# Antibody mutations against a cubilin CUB domain

The target is a CUB domain of human cubilin: CLQDYTDDLGTFTSPNFPNNYPNNWECIYRITVRTGQLIAVHFTNFSLEEAIGNYYTDFLEIRDGGYEKSPLLGIFYGSNLPPTIISHSNKLWLKFKSDQIDTRSGFSAYWDGS

The starting antibody Fv, with its heavy chain (HC) and light chain (LC) each numbered sequentially: VH: QVQLVQSGAEVKKPGASVKVSCKASGYTFTSYSIHWVRQAPGQGLEWMGRISPYSGDTKYAPRLQDRVTMTRDTSTSTVYMELSSLRSEDTAVYYCARRNFFAPGFDYWGQGTTVTVSS VL: DVVMTQSPLSLPVTLGQPASISCKSSQSSSNNNVAIPINWFQQRPGQSPRRLIYENSKRASGVPDRFSGSGSGTDFTLKISRVEAEDVGVYYCMQNLLYPFTFGQGTRLEIK

None of these antibodies has been made or tested, so every structure and binding effect is a prediction.

## 1. LC Asn33→Trp

LC Asn33, in CDR-L1, rests against target Pro18. Should you expect tryptophan here to boost binding?

No, expect about the same binding, so the starting design remains the current lead. Tryptophan reaches target Phe17 as well as Pro18, and LC Val34 picks up target Tyr110. The contacts do not explain why this extra packing brings no benefit.

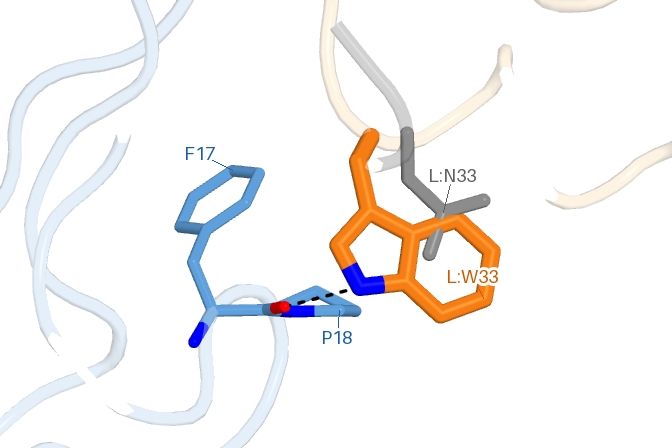
LC Asn33→Trp, with the old side chain in gray, the new one in orange, and target Phe17 and Pro18 in blue. Dashes in these pictures mark polar contacts in a single prediction; only those that persist from model to model count as bonds in the text.

## 2. LC Val34→Tyr

LC Val34, in CDR-L1, sits against target Thr11 and Ser108. Is the tyrosine mutant an upgrade or a downgrade for binding?

A large predicted downgrade. The mutant cannot be placed reliably on the target, so its contacts are unknown. A space that suits compact valine may be too tight for a larger, more polar side chain.

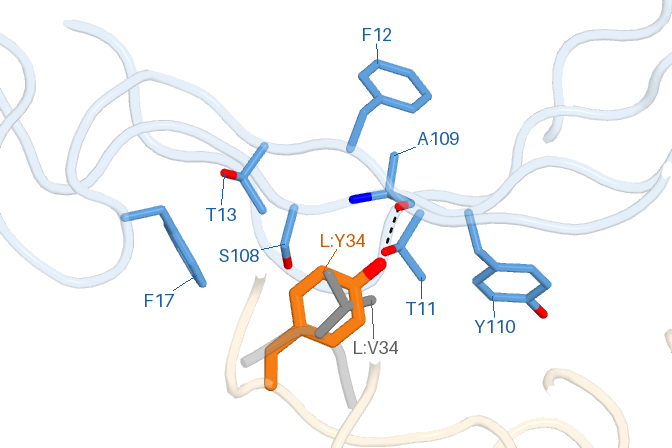
LC Val34→Tyr, with target residues including Thr11, Ser108 and Tyr110.

## 3. HC Arg50→Asn

HC Arg50, in CDR-H2, forms a salt bridge with target Asp8. Is binding lost with asparagine?

Yes, predicted binding declines sharply, and no dependable bound arrangement emerges. Asparagine is shorter and neutral, so losing the charge pair with target Asp8 is the likely cause.

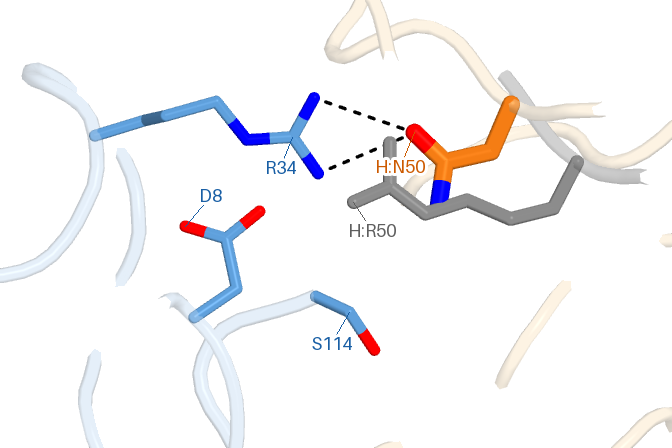
HC Arg50→Asn, with target Asp8, Arg34 and Ser114.

## 4. LC Val34→Gln

Glutamine replaces the CDR-L1 valine that touches target Thr11 and Ser108. A quick check: gain, loss, or wash?

A heavy predicted loss, with the antibody's position left uncertain. Flexible glutamine fares as poorly as aromatic tyrosine, which suggests that this spot calls for a small, nonpolar side chain.

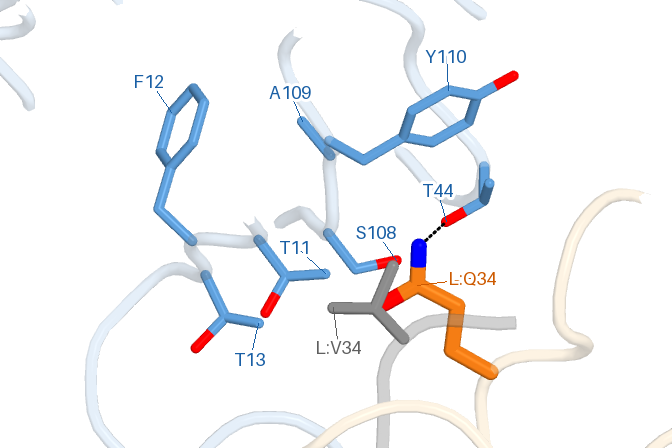
LC Val34→Gln, with target residues including Thr11, Ser108 and Tyr110.

## 5. LC Tyr99→Asp

LC Tyr99, in CDR-L3, hydrogen-bonds to target Asp8 and lies against both Asp8 and Leu9. Does the aspartate mutant bind more tightly than the current lead?

No, it is predicted to bind far less tightly, and its contacts cannot be trusted. The mutation removes the ring's packing surface and probably puts a negative charge beside target Asp8, where the two would repel.

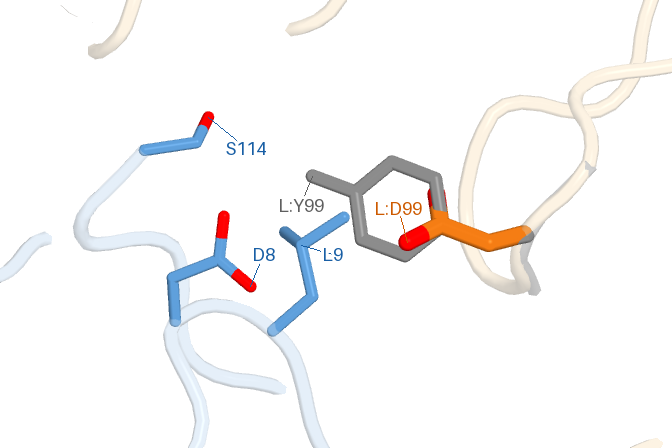
LC Tyr99→Asp overlaid on the current lead's pose, with target Asp8, Leu9 and Ser114.

## 6. LC Leu97→Gln

LC Leu97, in CDR-L3, nestles against target Thr11 and Tyr110. Should you expect glutamine to improve binding?

No, expect a steep decline, with no convincing fit to the target. Glutamine is close to leucine in size, but its amide is probably costly to bury against a threonine and an aromatic ring.

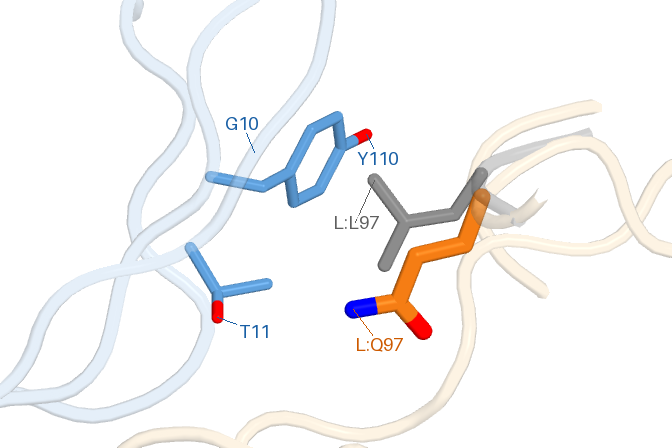
LC Leu97→Gln overlaid on the current lead's pose, with target Gly10, Thr11 and Tyr110.

## 7. HC Pro104→Arg

HC Pro104, in CDR-H3, lies against target His42 and Tyr110. Is arginine an upgrade or a downgrade?

A severe downgrade is predicted, and the complex has no reliable geometry. Proline likely both shapes the loop and fits closely against the two aromatic residues, roles that a long, charged side chain would fill poorly.

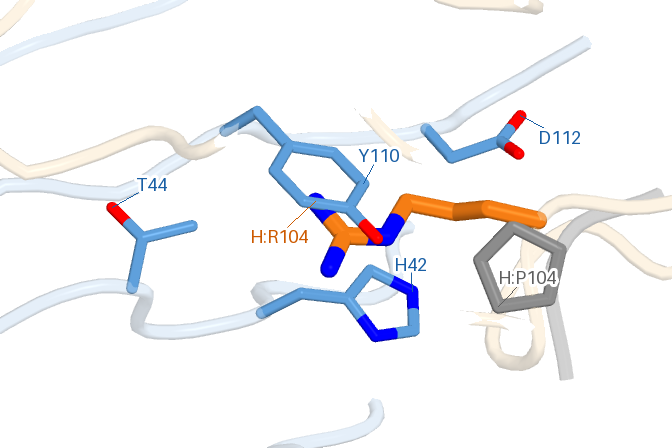
HC Pro104→Arg overlaid on the current lead's pose, with target His42, Thr44, Tyr110 and Asp112.

## 8. LC Ser29→Pro

LC Ser29, in CDR-L1, only grazes target Thr11. Is binding lost with proline?

Yes, computed binding falls a long way, and the placement becomes doubtful. So slight a contact does not explain the drop. Proline restricts the backbone and removes its amide hydrogen, which may distort the loop.

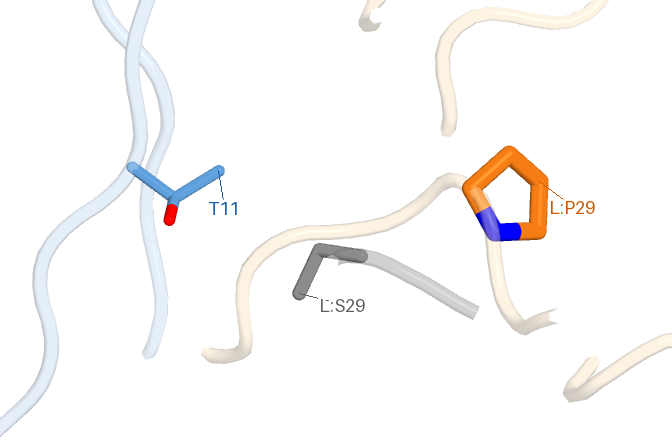
LC Ser29→Pro overlaid on the current lead's pose, with target Thr11.

## 9. LC Asn32→Asp

LC Asn32, in CDR-L1, hydrogen-bonds to target Thr11 and touches Thr13. Is the similarly shaped aspartate a gain, a loss, or a wash?

A large predicted loss, without a well-defined binding mode. Aspartate's charged side chain cannot donate a hydrogen bond and is harder to strip of water. Either difference could spoil the contact with target Thr11.

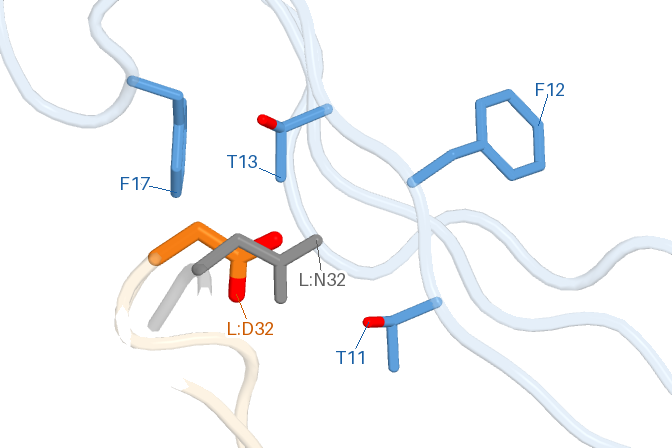
LC Asn32→Asp, with target Thr11, Phe12, Thr13 and Phe17.

## 10. LC Leu97→Met

Methionine replaces the CDR-L3 leucine that meets target Thr11 and Tyr110. Does this mutant bind more tightly than the current lead?

No, it is predicted to bind less tightly. Methionine keeps both contacts and adds target Leu9 and Gly10, while LC Asn33 loses target Pro18. Staying nonpolar may explain why it does less harm than glutamine, though its flexible chain probably fits less well than branched leucine.

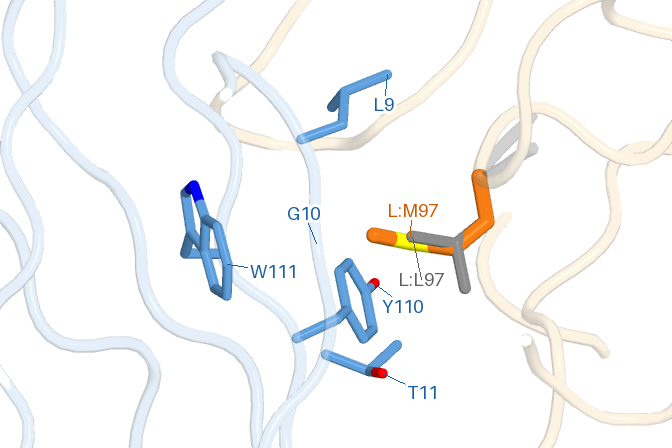
LC Leu97→Met, with target Leu9, Gly10, Thr11, Tyr110 and Trp111.

## 11. LC Leu97→Ser

The same leucine, against target Thr11 and Tyr110, now becomes serine. Should you expect a boost?

No, expect a large decline, with no trustworthy bound structure. Small, polar serine probably leaves the space unfilled. Together, the glutamine, methionine and serine mutants suggest that both nonpolar character and leucine's shape matter.

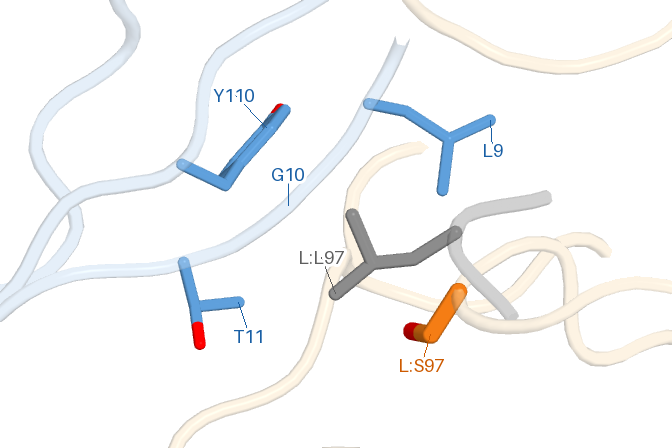
LC Leu97→Ser, with target Leu9, Gly10, Thr11 and Tyr110.

## 12. HC Arg99→Tyr

HC Arg99, in CDR-H3, makes a salt bridge with target Asp112 and a hydrogen bond to Ser114. Is tyrosine an upgrade or a downgrade?

A major predicted downgrade, and how the mutant would sit is unclear. Tyrosine can form hydrogen bonds, but it lacks the positive charge that target Asp112 appears to favor.

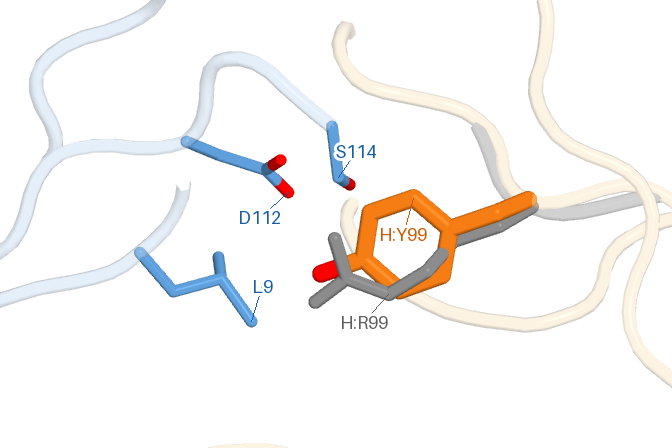
HC Arg99→Tyr overlaid on the current lead's pose, with target Leu9, Asp112 and Ser114.

## 13. LC Asn31→Ser

LC Asn31, in CDR-L1, makes only glancing contact with target Thr11. Is binding lost with serine?

No, predicted binding improves, and this mutant becomes the current lead. Serine has no lasting target contact itself. However, LC Asn33 gains a hydrogen bond to the backbone of target Phe17, and HC Phe101 now touches target Ser114. The benefit is probably indirect, with the smaller residue letting the loop settle better.

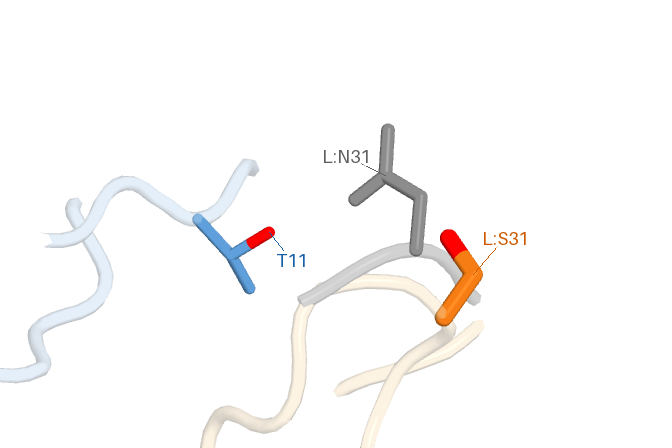
LC Asn31→Ser, with target Thr11.

## 14. LC Pro37→Ser

In the current lead, which now carries LC Ser31, LC Pro37 of CDR-L1 leans on target Tyr110. Is serine in place of this proline a gain, a loss, or a wash?

A large predicted loss that leaves the docking uncertain. Serine likely gives up both the packing against the tyrosine and the stiffness that proline lends the loop.

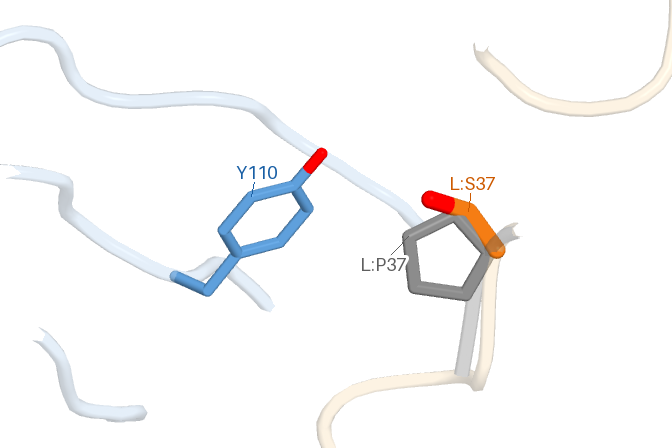
LC Pro37→Ser overlaid on the current lead's pose, with target Tyr110.

## 15. LC Ala35→Pro

LC Ala35, in CDR-L1, just brushes target Thr44 in the current lead. Does the proline mutant bind more tightly?

Yes, it is predicted to bind more tightly, and it becomes the current lead, keeping LC Ser31. Proline makes fuller contact with target Thr44. Its ring offers more nonpolar surface and may also hold the loop in a shape suited to the target.

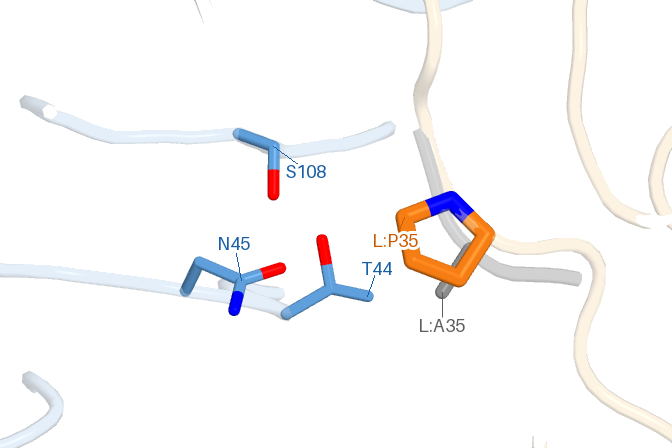
LC Ala35→Pro, with target Thr44, Asn45 and Ser108.

## 16. HC Ser31→Asp

HC Ser31, in CDR-H1, scarcely reaches target Ser114. Should you expect aspartate to boost binding?

No, expect essentially no change, and the current lead stays. Aspartate also only skims target Ser114, so its charge probably remains in water at the edge of the interface.

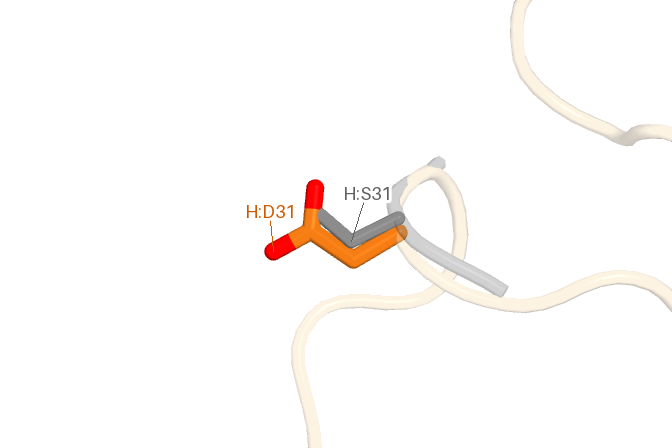
HC Ser31→Asp, with no target residue near enough to be drawn.

## The overall best design

The best design carries LC Asn31→Ser and LC Ala35→Pro. It has a confidently modelled interface and is predicted to bind far better than the starting design.

Its sequence: VH: QVQLVQSGAEVKKPGASVKVSCKASGYTFTSYSIHWVRQAPGQGLEWMGRISPYSGDTKYAPRLQDRVTMTRDTSTSTVYMELSSLRSEDTAVYYCARRNFFAPGFDYWGQGTTVTVSS VL: DVVMTQSPLSLPVTLGQPASISCKSSQSSSSNNVPIPINWFQQRPGQSPRRLIYENSKRASGVPDRFSGSGSGTDFTLKISRVEAEDVGVYYCMQNLLYPFTFGQGTRLEIK

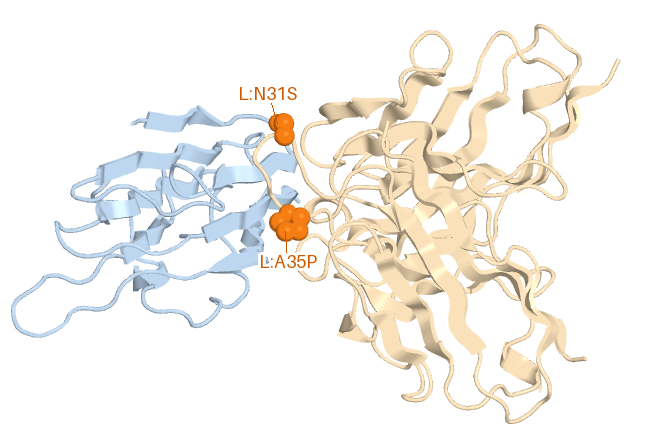
The whole final complex, with the target in pale blue, the antibody in pale orange, and the side chains from LC Asn31→Ser and LC Ala35→Pro as orange spheres.

## What this target wants from a binder

The predictions favor positive partners for two target aspartates: HC Arg50 for Asp8 and HC Arg99 for Asp112. They also favor neutral hydrogen-bonding side chains at LC Tyr99, facing target Asp8, and LC Asn32, facing target Thr11.

Around target Thr11, His42 and Tyr110, they favor closely fitting nonpolar residues: LC Val34, LC Pro37, LC Leu97 and HC Pro104. HC Phe101 and HC Phe102 cover a patch that includes target Leu38, Ala40 and Ile86, although no mutant tests them. In CDR-L1, small LC Ser31 and rigid LC Pro35 are preferred.

The predictions argue against removing either arginine, placing aspartate at LC 32 or 99, enlarging LC Val34, or making the nonpolar contacts polar. Proline depends on its position, being favored at LC 35 and strongly disfavored at LC 29. Extra contacts alone, as with LC Trp33 or LC Met97, are not enough to improve predicted binding.